Fitting a helical minibinder to a RelE/ParE family toxin

How do you bind a surface that is oily in one place and charged right next door? This site offered aromatic rings, arginines, aspartates and loops with exposed backbone. A binder had to cover the nonpolar parts while replacing the hydrogen bonds that the polar groups had made with water.

Our target was a type II toxin-antitoxin system RelE/ParE family toxin from Coriobacteriaceae, possibly just one domain of it: MARAPGAATHGAVSMWRWEIIEDAARDLGDIWDYVYSYSGDEGYADTPLDSLEKLFDTICRNPYAHAVYQFPRGYTPLHEYRSANYGRYKAFYRTDKEREVVLIYRVRHIVSDFTRAAL

We started from this 84-residue minibinder: DADSERIDRAVARYFESEYRRTASEYRRKARRASPAARRRIESLLAEMRRLFRNRRSSGLSPSENLWRLMELDFELIVAHHESR

Backbone model:
Amino acid sequence: MARAPGAATHGAVSMWRWEIIEDAARDLGDIWDYVYSYSGDEGYADTPLDSLEKLFDTICRNPYAHAVYQFPRGYTPLHEYRSANYGRYKAFYRTDKEREVVLIYRVRHIVSDFTRAAL
Amino acid sequence: DADSERIDRAVARYFESEYRRTASEYRRKARRASPAARRRIESLLAEMRRLFRNRRSSGLSPSENLWRLMELDFELIVAHHESR
Repeated sequence: MARAPGAATHGAVSMWRWEIIEDAARDLGDIWDYVYSYSGDEGYADTPLDSLEKLFDTICRNPYAHAVYQFPRGYTPLHEYRSANYGRYKAFYRTDKEREVVLIYRVRHIVSDFTRAAL
Repeated sequence: DADSERIDRAVARYFESEYRRTASEYRRKARRASPAARRRIESLLAEMRRLFRNRRSSGLSPSENLWRLMELDFELIVAHHESR
């Protein structure tokens, strides 16, 4: 991503970054462990994590492009949460506009893709 | 069919391996939360149990059931983080 940070108000190029909360970090570890358990290969186990990092980078390039998560009636969240699909995975996140950070809350493998050989 | 049974077994494993740990964890966290947050967490946990219990009679496919479980699990995380 080629960017030139600008001083002009509306011309400034945003440099969003992503962070993961503890639950999402655990999810990534579980994915790595699962892939390693059947492959016995650290490189194979690294591949889905590399792919997910690319997803997170893509989200950072346009944090508002993905679907807003619709909570059921009777619950009004404090923040706007979103989800994004990538291959066999779904990431749930929110934006923090003041910090220009995408906060990754959860990463889940979609079972239908999982049963068809997850990698 | 064989694909549906395989996916349903994966749903059952998800529920057994993650639900119990998740429920224990969130109940412990909720002890210090507001009554409203505790009610929401318990409601979400109950909904997960109902979804699993009714998974064959609900009209949802095995994949749809697992998808909904993933969403409820995410909603638990939000309920906790917003109650802190």

Every structure here was computed, and so was every verdict on binding; nothing was measured. A script made mutations in the binder, always building on the best design so far, which I'll call the current lead. At the outset, helix 3 supplied most of the contacts, helix 1 lay alongside it, and helix 2 touched the target through Arg40.

We began with Asp73→Arg and Glu82→Arg, and with these applied, predicted binding was sharply reduced. Asp73 had formed a salt bridge with the target's Arg106, while Glu82 had hydrogen-bonded to the target's Tyr75 and Tyr81 and the backbone of Leu78 and His79. The variant could not be placed reliably. Either charge reversal could have been responsible.

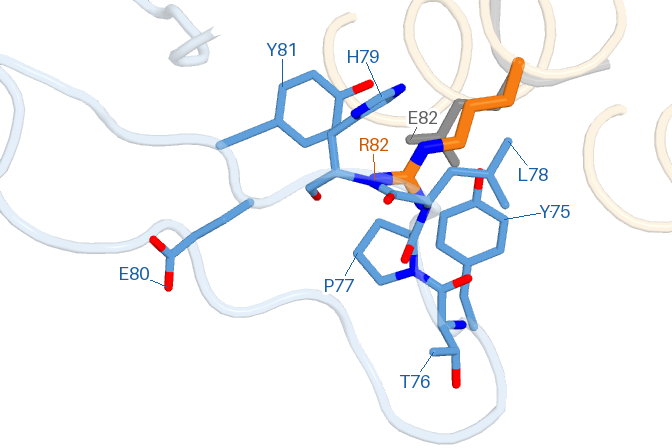
Glu82→Arg laid onto the earlier design's pose near target residues Tyr75 to Tyr81, with the old side chain gray, the new one orange and the target blue. These views use one predicted model apiece and draw its polar contacts as dashes; some don't hold up in repeat predictions, and the text doesn't count them.

Relative to the current lead, Phe74→Val seemed to strongly disfavor complex formation in the model. The phenyl ring had nestled among five target aromatics: Tyr69, Phe71, Tyr81, Phe92 and Tyr105. Valine reached only Phe92, so being hydrophobic was apparently not enough without the size to fill that pocket.

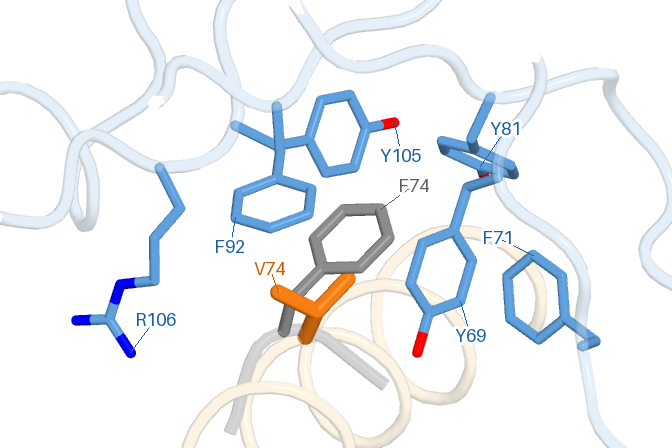
Phe74→Val among the target's Tyr69, Phe71, Tyr81, Phe92 and Tyr105.

After Glu71→Leu and Glu75→Gln, the binder was predicted to hold on more loosely. Both glutamates had rested against the target's Tyr69, and Glu75 had hydrogen-bonded to it. Leucine only grazed that ring, and glutamine lay against the target's Phe71 and Pro72. Letting go of Tyr69 at both positions may have been the cost.

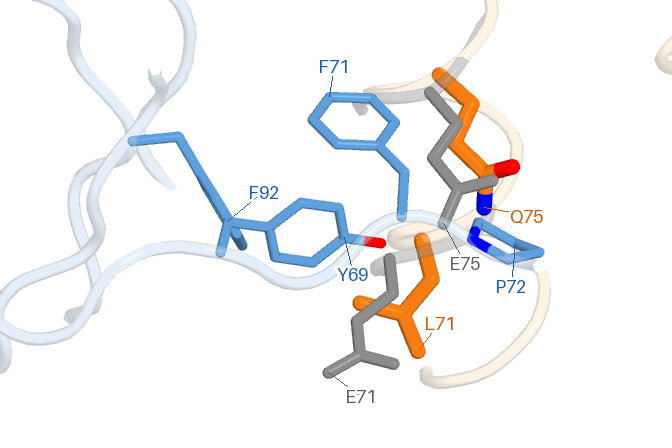
Glu71→Leu and Glu75→Gln beside the target's Tyr69, Phe71 and Pro72.

For Met70→Tyr with Glu75→Met, we expected stronger binding than the current lead's. Tyr70 kept methionine's contact with the target's Arg108 and added Val111. Met75 gave up the hydrogen bond to the target's Tyr69, but packed against Phe71, Pro72 and Tyr75, a plausible home for a flexible nonpolar chain. The whole pose shifted too, so neither mutation could claim the credit alone. Both were carried forward.

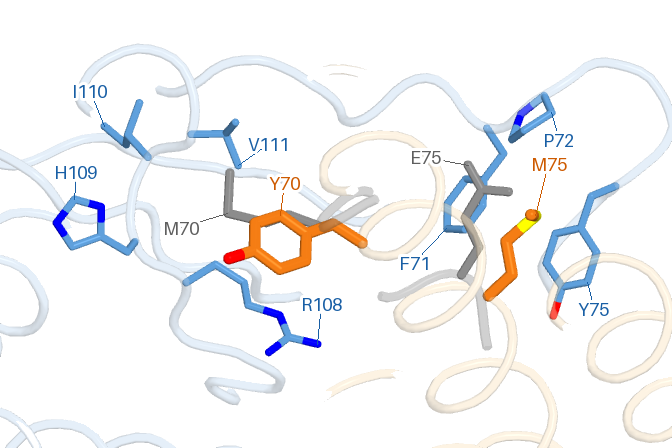
Met70→Tyr and Glu75→Met with the target's Phe71, Pro72, Tyr75, Arg108 and Val111.

What Arg21→Lys and Glu82→Arg did to predicted binding was reduce it drastically. In the current lead, Arg21 made a salt bridge with the target's Asp30, and Glu82 still gripped the loop at Leu78 and His79. Lysine preserved a charge whereas arginine reversed one, but no trustworthy pose emerged to separate their effects.

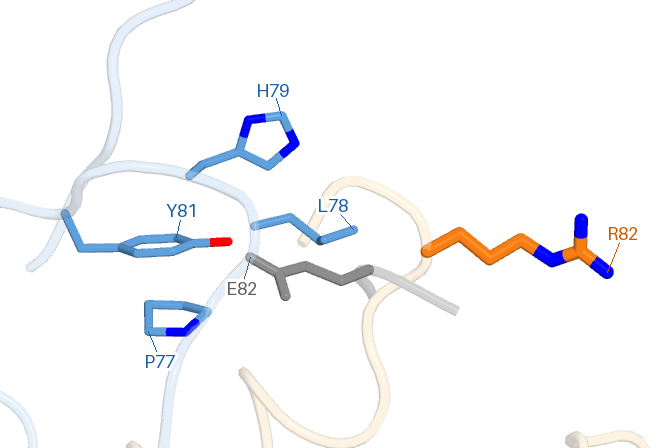
Glu82→Arg laid onto the earlier design's pose beside the target's Pro77, Leu78, His79 and Tyr81.

The computed outcome for Glu82→Arg alone was a large loss. Arginine merely leaned on the target's Leu78, and the hydrogen bonds to the loop backbone and Tyr81 were gone. A carboxylate can accept bonds from backbone NH groups, whereas arginine's side chain is a donor. That mismatch probably explained why this single mutation did so much damage.

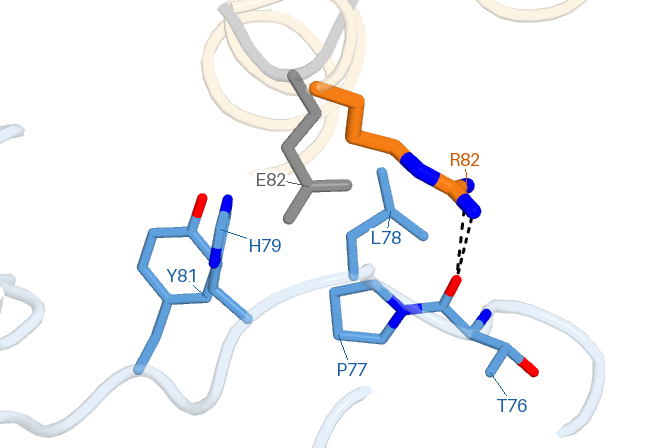
Glu82→Arg against the target's Thr76 to His79 and Tyr81.

With Ile77→Thr applied, binding was presumably enhanced, going by the calculation. Isoleucine had packed against the target's Asp23, Tyr105 and Arg106. Threonine let go of Tyr105, kept the other two and hydrogen-bonded to Arg106. Between two charged residues, a small hydroxyl-bearing side chain seemed to fit better than pure hydrocarbon. This design became the current lead.

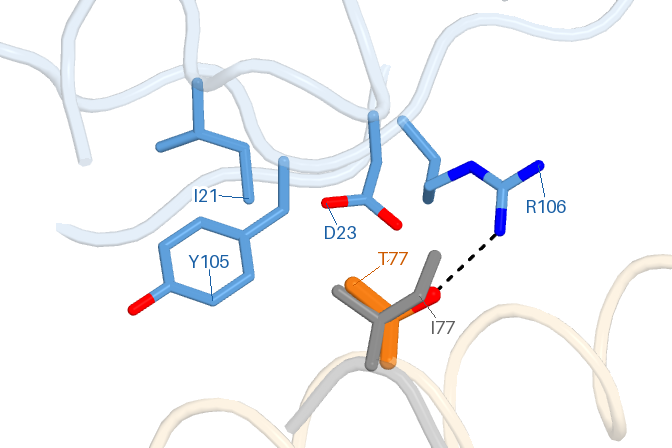
Ile77→Thr near the target's Asp23, Tyr105 and Arg106.

Glu25→Tyr with Phe74→Tyr appeared to disfavor the modelled complex. Tyr25 traded a salt bridge with the target's Arg26 for packing there and a hydrogen bond to Glu22. Tyr74 stayed in the aromatic pocket but lost the target's Phe71 and Arg106. Its hydroxyl may have been awkward to accommodate, although the other mutation could equally have mattered.

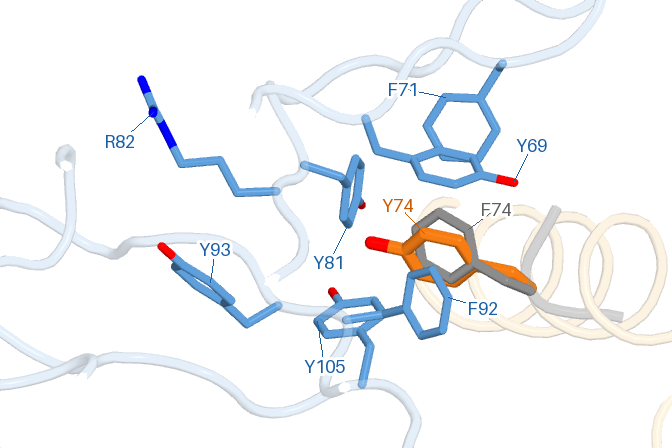
Phe74→Tyr among the target's Tyr69, Phe71, Tyr81, Phe92 and Tyr105.

After Tyr70→Met and Phe74→Arg, the predicted hold was far looser than the current lead's. Tyr70 had lain against the target's Arg108, and Phe74 had filled the pocket. The variant found no dependable pose. Methionine had been workable at 70 in the starting design, so my suspicion fell on burying a positive charge near the target's Arg106.

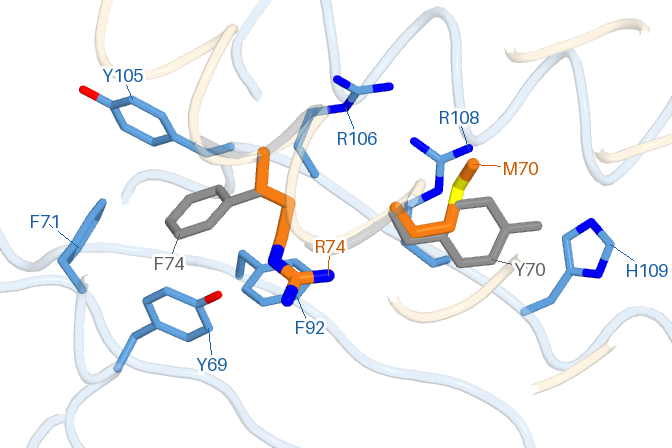
Tyr70→Met and Phe74→Arg laid onto the earlier design's pose near the target's Phe92, Tyr105, Arg106 and Arg108.

For Glu25→Lys, we expected binding on par with the current lead's. Glutamate had paired with the target's Arg26 while sitting close to Asp23. Lysine paired with the target's Asp23 while sitting close to Arg106. Each had one attraction and one repulsion, which plausibly evened out, and Glu25 stayed.

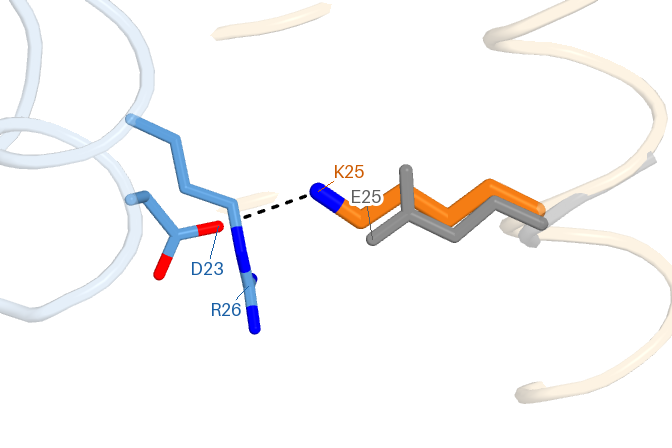
Glu25→Lys with the target's Asp23 and Arg26.

Ile7→Asn together with Glu82→Lys reduced predicted binding. Ile7 had packed along the target's C-terminal tail at Ser112, Thr115, Arg116 and Leu119. Asparagine instead touched Asp113 and Thr115 and hydrogen-bonded to the tail's backbone. Lys82 made no lasting contact, and the lost glutamate bonds were a likely cause, though position 7 was not tested alone.

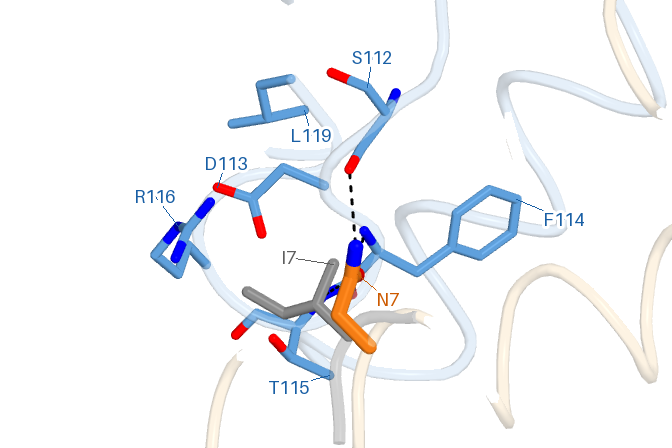
Ile7→Asn along the target's Ser112 to Arg116 and Leu119.

The computed outcome for Val11→Asn with Glu71→Asp was a gain. Val11 had simply packed against the target's Val111 and Ser112, whereas Asn11 touched Val111 and hydrogen-bonded to its backbone. Asp71, one carbon shorter than glutamate, kept its contact with the target's Tyr69 and added a hydrogen bond. Either new bond, or the repacking of the target's tail, might have helped, and both mutations joined the current lead.

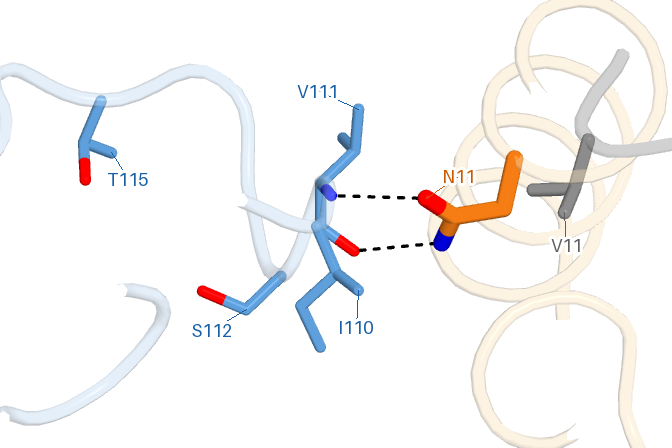
Val11→Asn beside the target's Ile110, Val111 and Ser112.

With Ile7→Thr and Phe74→Ser applied, modelled binding fell steeply. Ile7 had by then spanned the target's Val111 to Phe114, and threonine kept only Val111 and Ser112. Ser74 retained just the target's Phe92. That echoed the valine result and suggested that a largely empty pocket was again the main trouble.

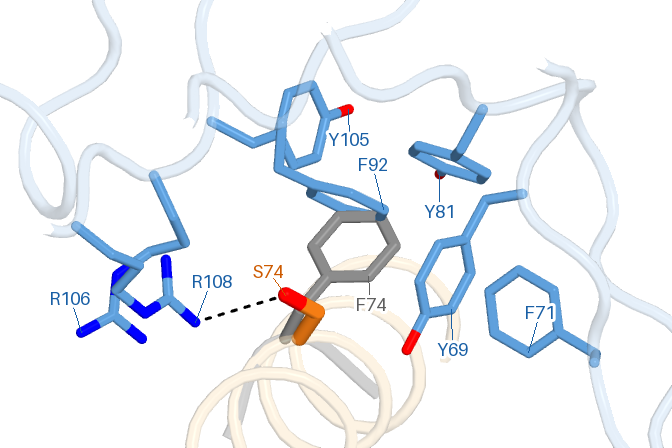
Phe74→Ser among the target's Tyr69, Phe71, Tyr81, Phe92 and Tyr105.

Phe74→Gln with Glu82→Leu seemed to weigh heavily against complex formation in the model. No convincing pose remained to inspect. Still, glutamine offered a polar amide where a ring had sat among aromatics, and leucine's side chain could make none of glutamate's hydrogen bonds to the target loop.

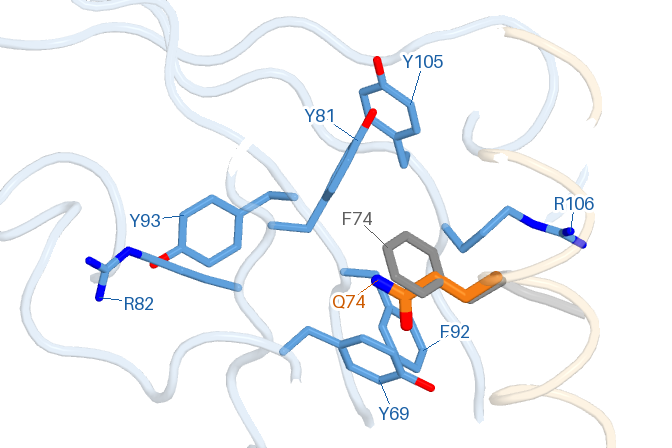
Phe74→Gln laid onto the earlier design's pose near the target's Tyr69, Tyr81, Phe92 and Tyr105.

After Tyr14→Ser and Leu66→Ala, the binder was predicted to hold on much more loosely. Tyr14 had packed against the target's Tyr34 and His109 and hydrogen-bonded to the latter, while Leu66 had touched the target's Ile110. Neither short replacement kept a steady contact. Bulk apparently mattered here, at one position or both.

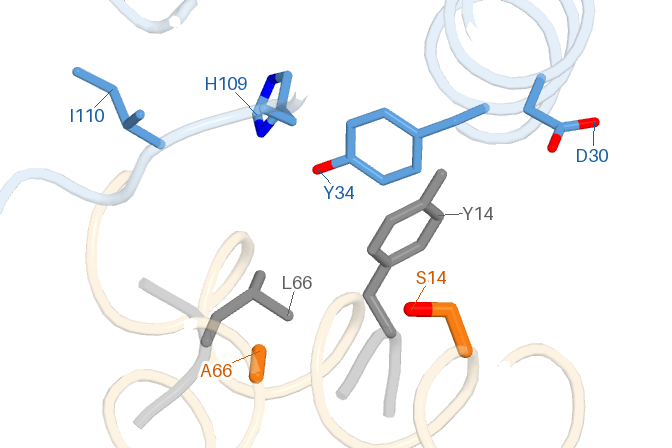
Tyr14→Ser and Leu66→Ala with the target's Tyr34, His109 and Ile110.

For Tyr70→Val with Glu82→Trp, we expected weaker binding. In the current lead, Tyr70 packed on the target's Arg108 and His109 and hydrogen-bonded to the His109 backbone. Valine touched the target's Phe92 and Arg108 without that bond. Tryptophan spread across the target's Tyr75 to Leu78 but made none of glutamate's hydrogen bonds, so packing seemed a poor substitute for them.

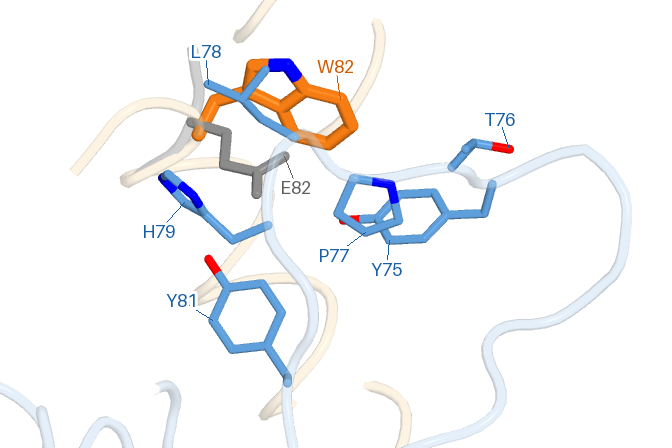
Glu82→Trp against the target's Tyr75 to His79 and Tyr81.

What Glu18→Tyr did to predicted binding was lower it. Glutamate had formed a salt bridge with the target's Arg108, despite lying near Asp30. Tyrosine removed that repulsion and hydrogen-bonded to the target's Arg106 and Arg108. Perhaps the charge pair was worth more, although the binder's Arg6 and Ile7 also lost contacts with the target's tail.

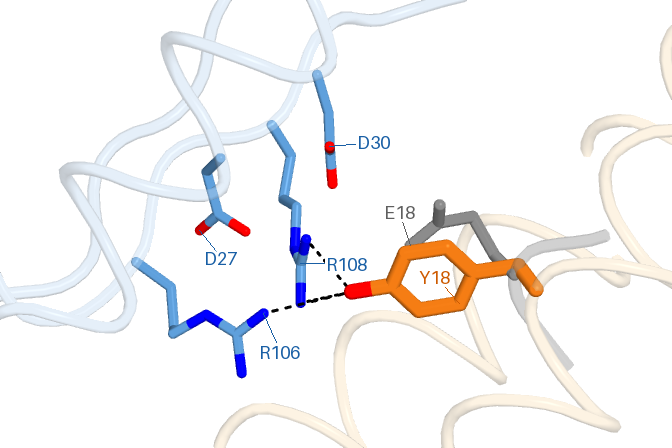
Glu18→Tyr near the target's Asp30, Arg106 and Arg108.

The computed outcome for Arg40→Trp was a wash. Arginine had touched only the target's Tyr75. Tryptophan added the target's Phe71, Thr76 and Pro77, plus a hydrogen bond to the Gly74 backbone. The contacts did not explain why this brought no benefit, and Arg40 stayed.

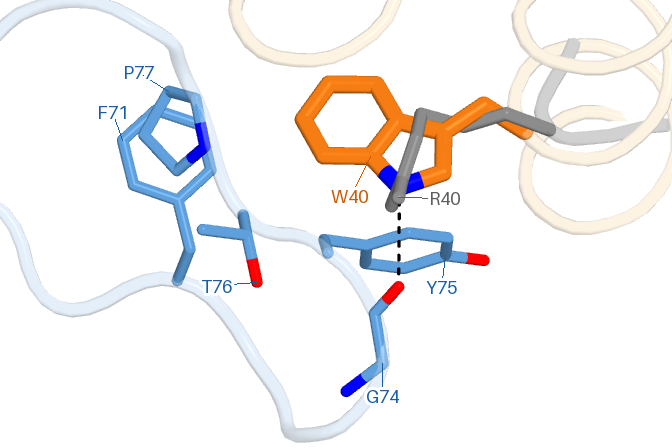
Arg40→Trp with the target's Phe71 and Gly74 to Pro77.

With Arg40→Lys and Tyr70→Leu applied, predicted binding was reduced. Lys40 left the target's Tyr75 for a hydrogen bond to the Thr76 backbone. Leu70 kept the target's Arg108 but lost His109 and the backbone bond there. Since position 40 had tolerated tryptophan, losing the tyrosine seemed the likelier cause, though that remained an inference.

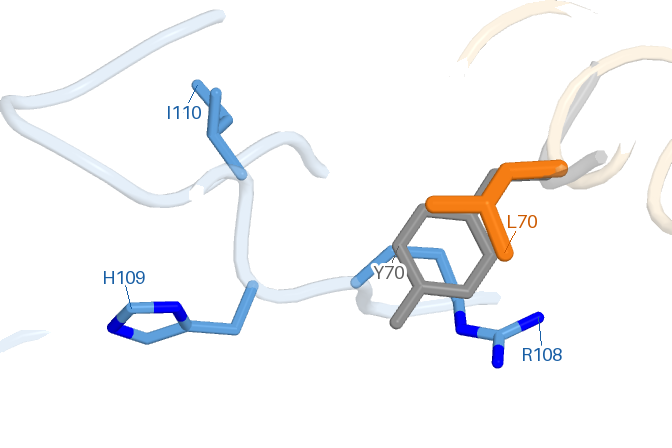
Tyr70→Leu beside the target's Arg108, His109 and Ile110.

The best design overall therefore carried Val11→Asn, Met70→Tyr, Glu71→Asp, Glu75→Met and Ile77→Thr. It was predicted to bind far better than the starting design, with a confidently modelled interface: DADSERIDRANARYFESEYRRTASEYRRKARRASPAARRRIESLLAEMRRLFRNRRSSGLSPSENLWRLYDLDFMLTVAHHESR

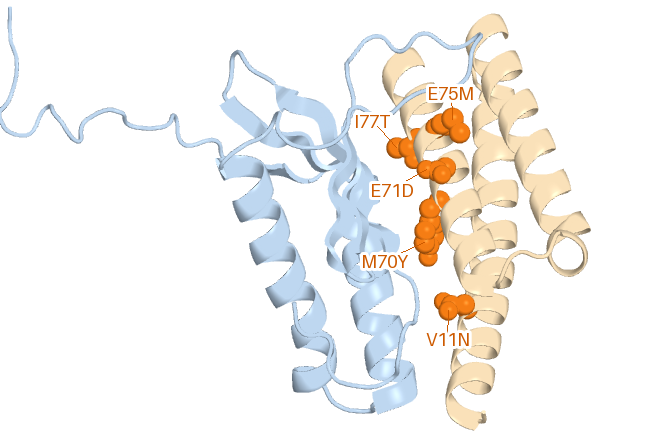
The whole final complex, with the target pale blue, the binder pale orange and the side chains that differ from the start as orange spheres.

So what did this target want? Above all, the predictions favored two anchors on the binder's helix 3: phenylalanine at 74 to fill the aromatic pocket, and glutamate at 82 to hydrogen-bond with the target's Leu78 and His79 backbone and nearby tyrosines. Every design that replaced either fared worse. Around them, single mutations supported a small polar threonine at 77 and an acid at 18, facing the target's Arg106 and Arg108 respectively.

On the less direct evidence of paired mutations, the predictions favored tyrosine at 70, methionine at 75, aspartate at 71 and asparagine at 11, with bulky side chains retained at 14 and 66. Positions 25 and 40 offered some freedom. What they argued against was shrinking or charging the pocket residue, putting a positive charge at 82, and trading a well-placed hydrogen bond or salt bridge merely for a larger side chain.